# Nanobody changes against a PadR-family regulator

The target is a PadR-family transcriptional regulator from Salisediminibacterium.

Target sequence: MTRFQQGRHTSAFILLLLNDGPAYGGQLLSRLDDELPWNPIDSPSLYRTLKQLEEAGDVTSEWVQAGDDRPVKWYRLTETGRSTLQAFHEDIRLRAMNLRYFLDKYEQQKEDPE

Starting nanobody, numbered sequentially along the chain: QVQLQESGGGLEQPGGSLRLSCATSGVTSNINLRGWYRQAPGKQRELVATFVSGDRPFYADFVEGRFTISRDNAKNTVYLQMNGLRPEDTAVYYCHALIDDEETGDEVHYWGQGTQVTVSS

Predicted starting complex, target first:
């Protein structure tokens, strides 16, 4: 439990990555680990969130089989998912503005010692 | 427990108006999104309008200025004023909230039971 981190923005990051194209859950998790400076999203959170996004209509999924390999579930962003991603962009933009203010003010105080 | 209760649906003529209400209770943590989705028969559920960051509205493109989302924080209620109704607006309208889960740090989607809006053709 991370008391200093509320809201991992898991829905937003999933939609952001799917905006680049379809992917399966393992690819999404691997990209989060590789691309986020600090990834708080684990596998259970990812798959739970994908289920909720599909219920909301933000993503769709299909099983894809190549040759003799076990089929994998591919996810794709829908048109409502693109709208939801835009809503998340605006929400995160406003939150980031406040967080940037905090960091700048803290660092300015350190740079102006008595 | 979080509870969402919609009201205000009904039957209307094209060009008419309806106002939907959604009362929220049981929220003990941060609300990230709060608004409305809809689902027409045989279609995927889709975002209509939502508040982001507590009080800034966001609208899906198909709304085209016809709907207005508003709130009364004293009553913990969100409204959707729907004007210029069209037959394609016929759907079940769901109140929706995305709320932080204190135990996991995830966001959880919550849904009301839905209210039917029917616009005759």
């Amino acid at each position: 439990m991370t008391r200093f981190q509320q809201g991992r923005h898991t829905s937003a990051f999933i939609l952001l990555l799917l905006n680049d194209g379809p992917a399966y859950g393992g690819q999404l998790l691997s990209r989060l680990d590789d691309e986020l400076p600090w990834n708080p999203i684990d596998s259970p959170s990812l798959y739970r969130t994908l289920k909720q996004l599909e219920e909301a209509g933000d993503v769709t999924s299909e099983w894809v089989q190549a040759g003799d390999d076990r089929p994998v579930k591919w996810y794709r962003l829908t048109e409502t998912g693109r709208s939801t991603l835009q809503a998340f962009h605006e929400d995160i933009r406003l939150r980031a503005m406040n967080l940037r203010y905090f960091l700048d003010k803290y660092e300015q105080q350190k740079e102006d010692p008595e | 427990q979080v509870q969402l209760q919609e009201s205000g649906g009904g039957l209307e003529q094209p060009g008419g108006s309806l106002r939907l209400s959604c009362a929220t209770s049981g929220v003990t943590s941060n609300i990230n999104l709060r608004g409305w989705y809809r689902q027409a028969p045989g279609k995927q559920r889709e975002l209509v309008a939502t508040f982001v960051s507590g009080d800034r509205p966001f609208y899906a493109d198909f709304v085209e200025g016809r709907f207005t989302i508003s709130r009364d924080n004293a009553k913990n209620t969100v409204y959707l004023q729907m004007n210029g109704l069209r037959p394609e607006d016929t759907a079940v309208y769901y109140c929706h909230a995305l709320i932080d889960d204190e135990e996991t740090g995830d966001e959880v989607h919550y849904w009301g039971q839905g209210t039917q809006v029917t616009v005759s053709s």

All structures and binding outcomes here are predictions, with no experiment behind them.

## CDR3 and the target's N-terminal segment

The first candidate combines D106G and E107D in CDR3. Asp106 forms salt bridges with target Arg8 and Arg48 and a hydrogen bond with Ser45, while Glu107 hydrogen-bonds to the target backbone from Arg8 to Thr10. Under these changes, predicted affinity moves upward, and the candidate becomes the incumbent, the best design so far. Gly106 only grazes the target, but Asp107 bonds to both the backbone and side chain of target Ser11. The shorter acid may suit this site, or glycine may let the loop settle; their effects cannot be separated.

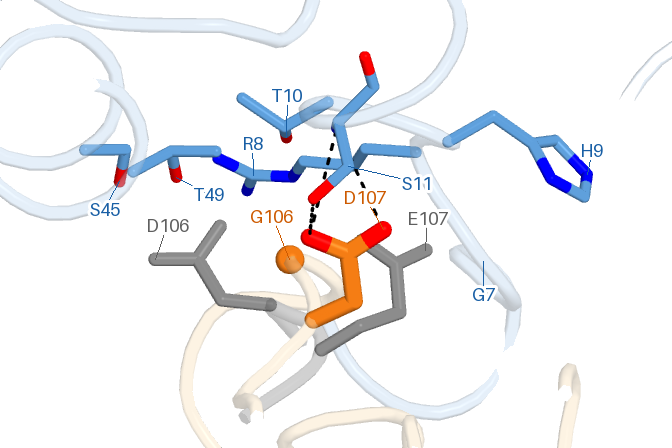
D106G and E107D near target Arg8, Thr10, Ser11 and Ser45, with old side chains gray, new ones orange and target residues blue. In every panel, a dashed line is a polar contact in that particular model; the text goes by what most predictions agree on, which may be fewer bonds.

## CDR1 and CDR2

Next come R34M in CDR1 and S53G in CDR2. Arg34 has no lasting contact with the target, whereas Ser53 hydrogen-bonds to target Asp91 and Arg95 and rests against Leu94. Our model estimates that the pair leaves binding about the same, so the incumbent stays. Met34 makes no consistent contact either, and Gly53 keeps only the backbone bond to Asp91. The serine hydroxyl may be dispensable, unless the methionine offsets its loss.

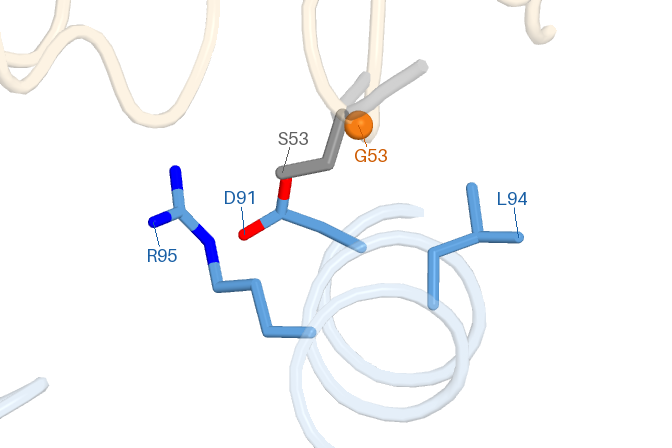
S53G beside target Asp91, Leu94 and Arg95.

R34M is then paired with S29G, also in CDR1. Neither Ser29 nor Arg34 holds a regular contact with the target. The pair makes predicted binding stronger, and both changes enter the incumbent. The new residues also stay off the target, but binder Asn30 and the Ile31 backbone now hydrogen-bond to target Arg95, and binder Asp100 meets target Gly7. The benefit looks indirect, perhaps because CDR1 can adopt a better shape.

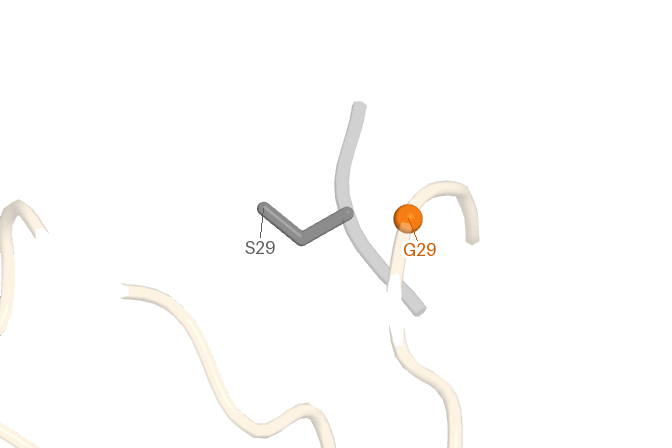
S29G, with no target residue near enough to draw.

## Around target Ser11 and Phe88

H109N changes a CDR3 histidine that hydrogen-bonds to target Ser11, lies against Gln52 and bonds to that glutamine through its backbone. Under H109N, predicted affinity moves sharply downward, and the change is dropped. Asn109 still hydrogen-bonds with Gln52 but loses the packing and the link to Ser11, while binder Asp107 lets go of target Thr10. The histidine ring probably spans this site in a way the smaller amide cannot.

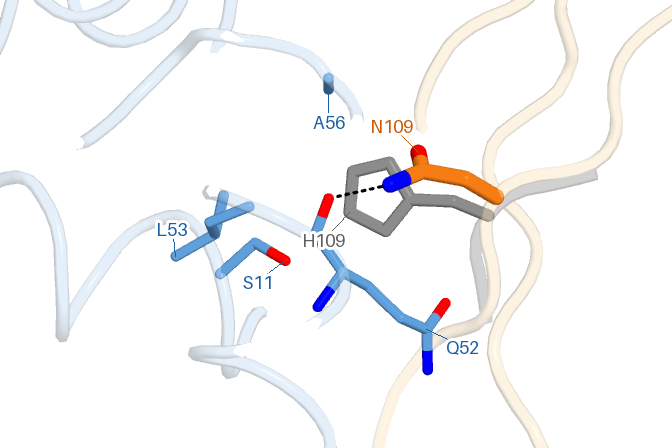
H109N among target Ser11, Gln52, Leu53 and Ala56.

L98M replaces the CDR3 leucine that sits against target Phe88. Our model estimates that it greatly diminishes binding, so leucine stays. Met98 touches the same ring, and the contacts alone do not explain the loss. A compact, branched side chain may fit here better than a long, flexible one.

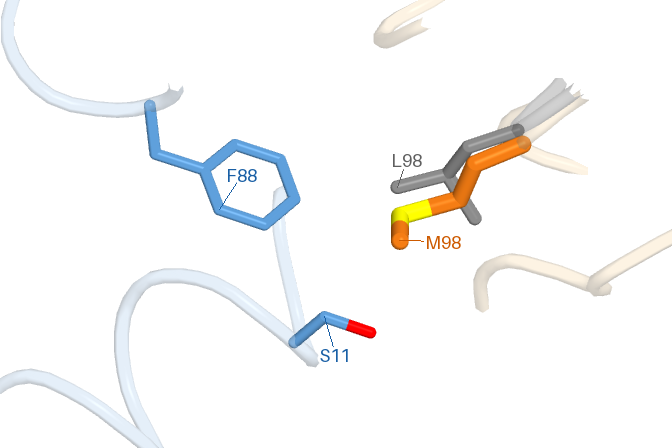
L98M near target Ser11 and Phe88.

The next candidate carries F58L in CDR2 and D107E. Phe58 lies on target Gln86 and Ala87. Asp107 hydrogen-bonds with target Thr10 and Ser11 and, through its backbone, with Arg48. The pair makes predicted binding far weaker and is set aside. No reliable complex emerges, so there are no new contacts to read. Glutamate at 107 was compatible with a defined interface in the starting design, which casts some suspicion on the lost aromatic ring.

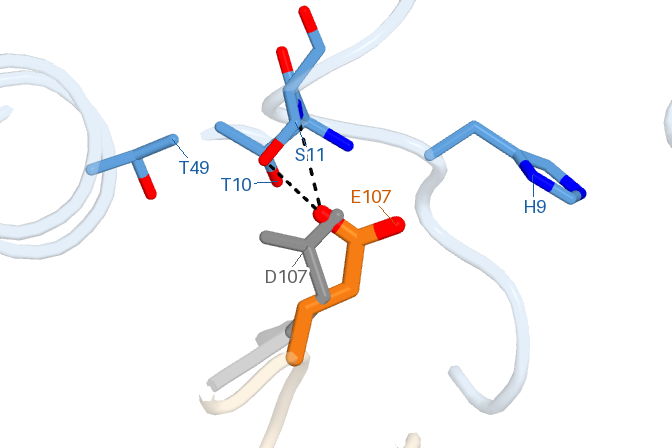
D107E near target His9, Thr10, Ser11 and Thr49.

L98F with D107N alters both the leucine against target Phe88 and the aspartate at target Thr10 and Ser11. Under this pair, predicted affinity falls steeply, and neither change is kept. The nanobody cannot be placed with confidence. Phenylalanine could crowd Phe88, and asparagine gives up the negative charge, but either might be responsible.

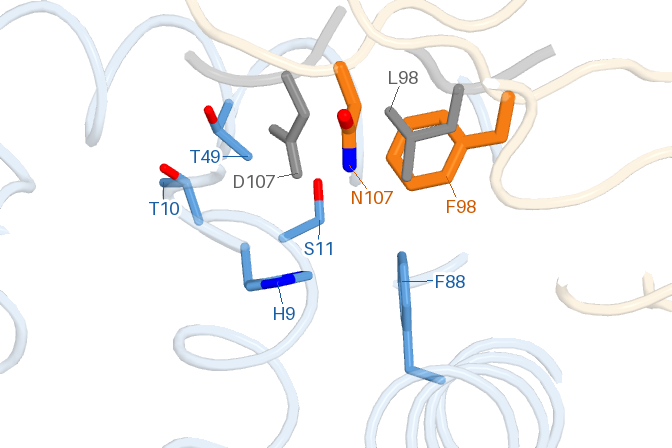
L98F and D107N with target Thr10, Ser11 and Phe88.

S53L and D107L put leucines in place of Ser53, which bonds to target Asp91 and Arg95, and Asp107, which bonds to target Thr10 and Ser11. Our model estimates much diminished binding, and the incumbent stands. The docked arrangement is again uncertain. A leucine side chain cannot form hydrogen bonds, so both polar sites plausibly suffer.

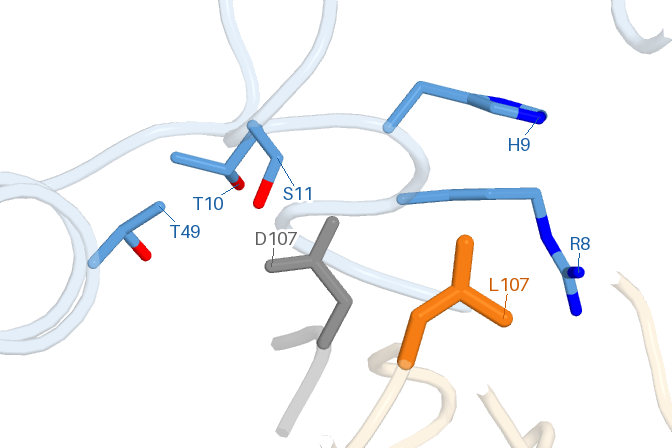
D107L beside target Arg8, His9, Thr10 and Ser11.

## The CDR3 loop and position 50

E102L and T104S both lie in CDR3, where Glu102 touches target Gln5 and the Thr104 backbone bonds to target Arg48. The pair makes predicted binding essentially no different and is not carried forward. Leu102 still meets Gln5, and the Ser104 backbone reaches both Arg48 and Ser45, while binder Asp100 loses target Gly7 and His9. These positions seem tolerant, although gains and losses may cancel.

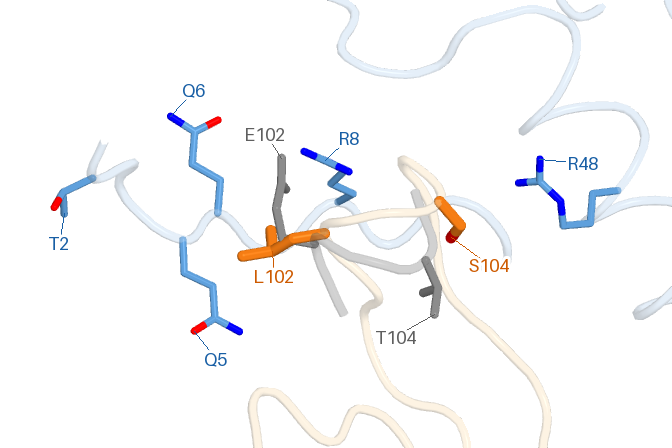
E102L and T104S near target Gln5, Arg8 and Arg48.

T50S removes a methyl group from a CDR2 threonine that only brushes target Ala87. Under T50S, predicted affinity moves downward, so threonine remains. Ser50 has no persistent contact with the target. So faint a contact hardly explains the result, and the branched side chain may also support neighboring binder residues.

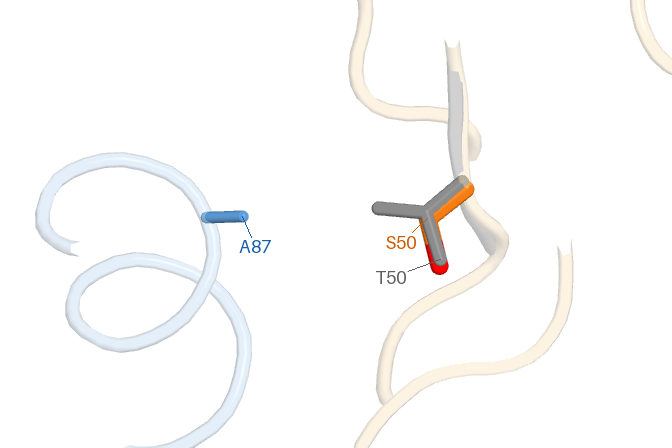
T50S next to target Ala87.

D107P alone replaces the aspartate that engages target Thr10, Ser11 and Arg48. Our model estimates that it severely diminishes binding, and it is discarded. No trustworthy bound structure results. This isolates position 107 as sensitive, though proline removes the carboxylate and backbone NH while also restricting the loop, so the cause may be chemistry or shape.

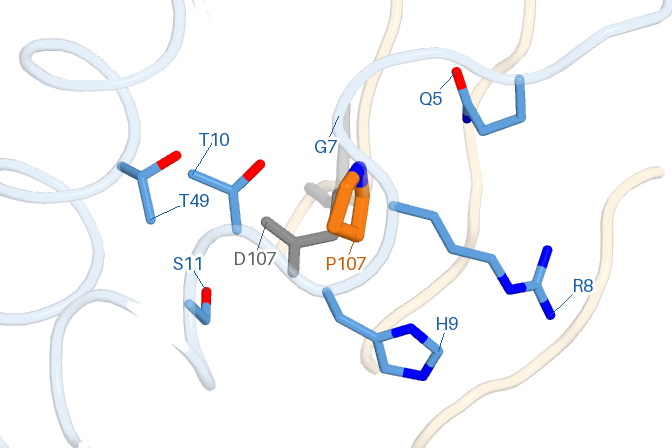
D107P beside the target stretch from Gly7 to Ser11.

G105R adds a long, positive side chain to CDR3, where the Gly105 backbone bonds to target Arg8 and Ser45. G105R makes predicted binding stronger and joins the incumbent. Arg105 gives up those backbone bonds, forms a salt bridge with target Asp42 and lies along Arg8. The new charge pair and packing apparently outweigh the repulsion between the neighboring arginines.

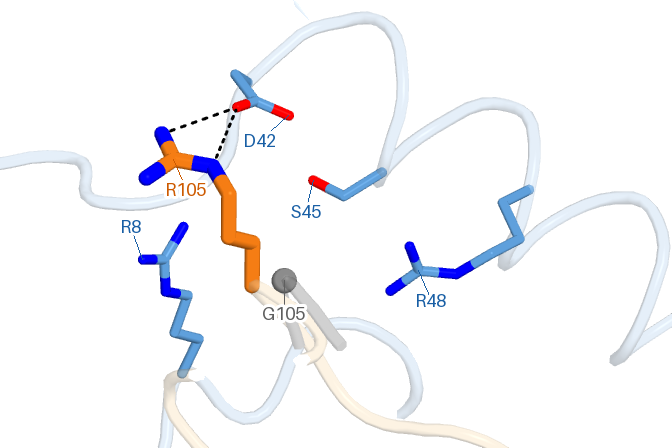
G105R among target Arg8, Asp42, Ser45 and Arg48.

## The helix bearing Glu90 and Arg95, and CDR3 contacts

N30G and L33I both alter CDR1. Asn30 touches target Gln5 and bonds to Arg95, and Leu33 leans on target Phe88. Under these changes, predicted affinity drops a long way, and both are rejected. Ile33 keeps Phe88 and adds Asp91, but Gly30 falls out of contact, and binder Ile31 and Asn32 lose their bonds to Arg95 as well. The collapse of this network is a likely cause, whichever change triggers it.

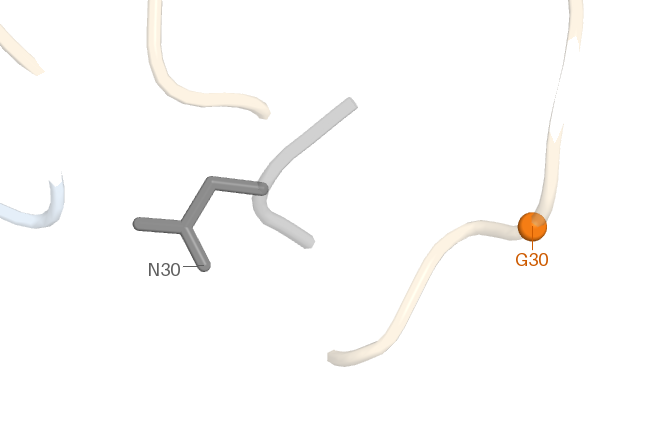
N30G, with the old binder overlaid on the new pose and no target residue near enough to draw.

F58N comes with G106D, which restores the starting aspartate. Phe58 covers target Gln86 and Ala87, while Gly106 skims target Arg8, Thr10 and Arg48. Our model estimates a large loss of binding, so the incumbent holds. Asp106 regains salt bridges with Arg8 and Arg48, but Asn58 touches only Ala87, and binder Asn30 loses target Arg95. The bridges apparently cannot make up for the missing ring, or else they hold the loop in a poorer position.

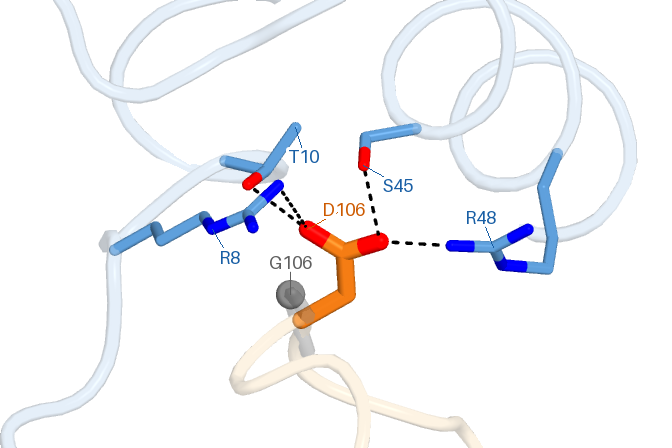
G106D near target Arg8, Thr10, Ser45 and Arg48.

The following candidate pairs R56E in CDR2 with D107E. Arg56 forms a salt bridge with target Glu90, touches Leu94 and sits near the like-charged Arg93. Asp107 contacts target Thr10 and Ser11. The pair makes predicted binding much weaker and is not adopted. Glu107 preserves the Ser11 bonds and adds contact with His9, whereas Glu56 keeps only Leu94. Reversing the charge beside Glu90 is the likelier culprit, though the longer acid at 107 may contribute.

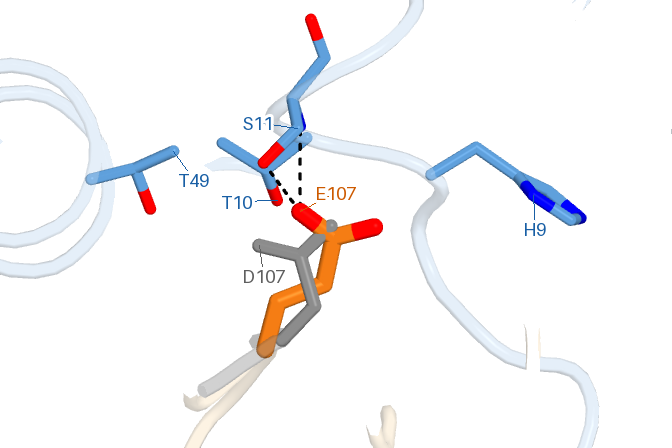
D107E with target His9, Thr10, Ser11 and Thr49.

R56W, on its own, swaps the arginine paired with target Glu90 for a large aromatic residue. Under R56W, predicted affinity moves downward, and arginine is retained. Trp56 rests against target Glu90 and Leu94, but the salt bridge is gone, as is the bond from binder Ser53 to target Arg95. Bulk seems a poor substitute for positive charge here.

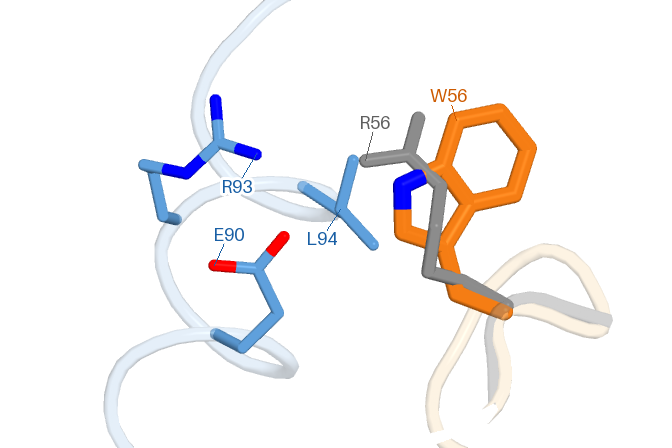
R56W beside target Glu90, Arg93 and Leu94.

N32I and R56N change the CDR1 asparagine that bonds to target Arg95 and the arginine that pairs with target Glu90. Our model estimates that they diminish binding, so neither is kept. Ile32 contacts target Phe88 instead, Asn56 touches only Leu94, and binder Ser53 loses its side-chain bonds to Asp91 and Arg95. Added hydrophobic contact does not appear to repay the polar losses along this helix.

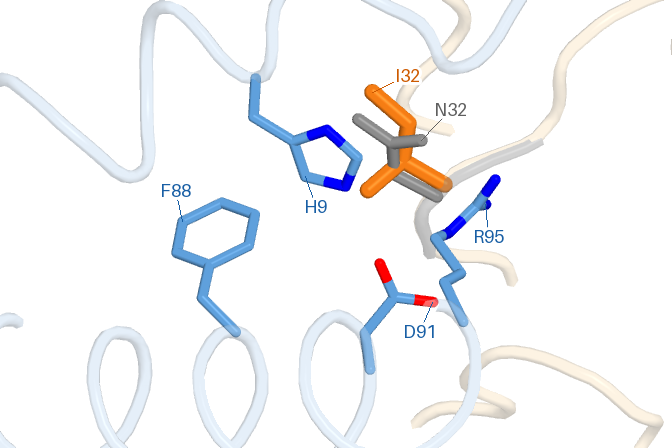
N32I among target His9, Phe88, Asp91 and Arg95.

N30Q lengthens the asparagine that touches target Gln5 and bonds to Arg95, and E103Q neutralizes a CDR3 glutamate with no stable target contact. The pair makes predicted binding weaker, leaving the incumbent in place. Gln30 lies against Arg95 without the hydrogen bond, and Gln103 just reaches target Arg3. The longer amide may be misaligned, though losing a negative charge near the target's arginines could also matter.

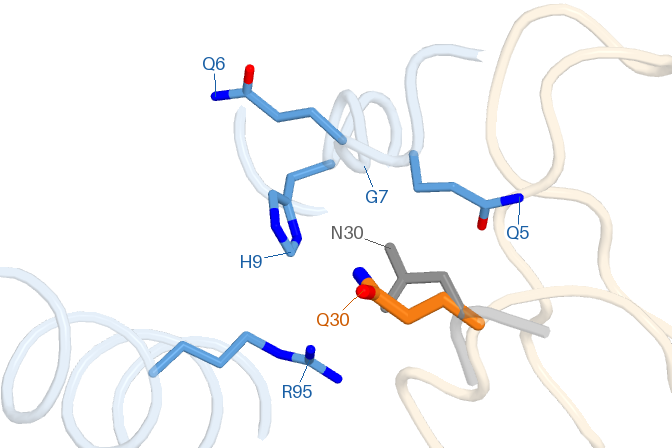
N30Q near target Gln5, Gly7, His9 and Arg95.

## What the target wants from a binder

The best design carries S29G, R34M, G105R, D106G and E107D. Its modelled interface is confident, and it is predicted to bind far better than the starting nanobody.

Final sequence: QVQLQESGGGLEQPGGSLRLSCATSGVTGNINLMGWYRQAPGKQRELVATFVSGDRPFYADFVEGRFTISRDNAKNTVYLQMNGLRPEDTAVYYCHALIDDEETRGDVHYWGQGTQVTVSS

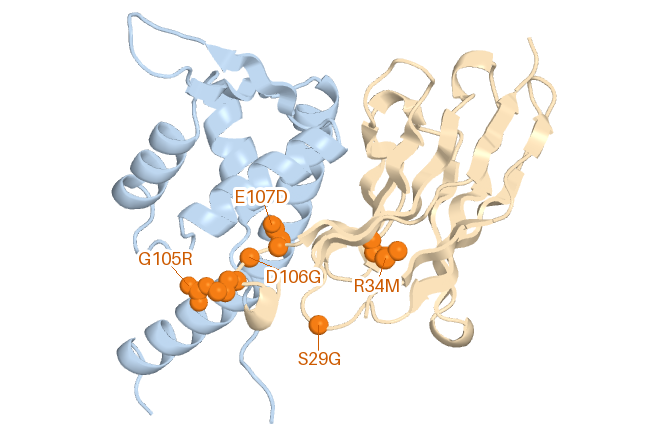
The final complex, with the target pale blue, the binder pale orange and side chains that differ from the start as orange spheres.

In CDR3, the predictions favor polar side chains fitted to target Ser11: a short acid at 107 and histidine at 109, which also reaches target Gln52. They favor arginine at 105 to pair with target Asp42. Glycine at 106 belongs to the preferred loop, although it is never tested alone, and positions 102 and 104 appear more forgiving.

Along the target helix from Gln86 to Arg95, the predictions favor leucine at binder position 98 against Phe88, an aromatic ring at 58 over Gln86 and Ala87, threonine at 50, and a positive charge at 56 opposite Glu90. Binder Asn30, Asn32 and the Ile31 backbone supply hydrogen bonds to Arg95, possibly helped by Gly29 and Met34, and position 53 seems best kept small. Binder Val52 and framework residues such as Tyr37, Leu47 and Trp111 also contact the target, but remain untested.

The predictions argue against proline at 107, removing the charge at 56, and even conservative substitutions at 50, 98 or 109. With less certainty, since the changes come in pairs, they also disfavor neutral side chains at 107, a smaller residue at 58, and disturbing the CDR1 bonds to target Arg95.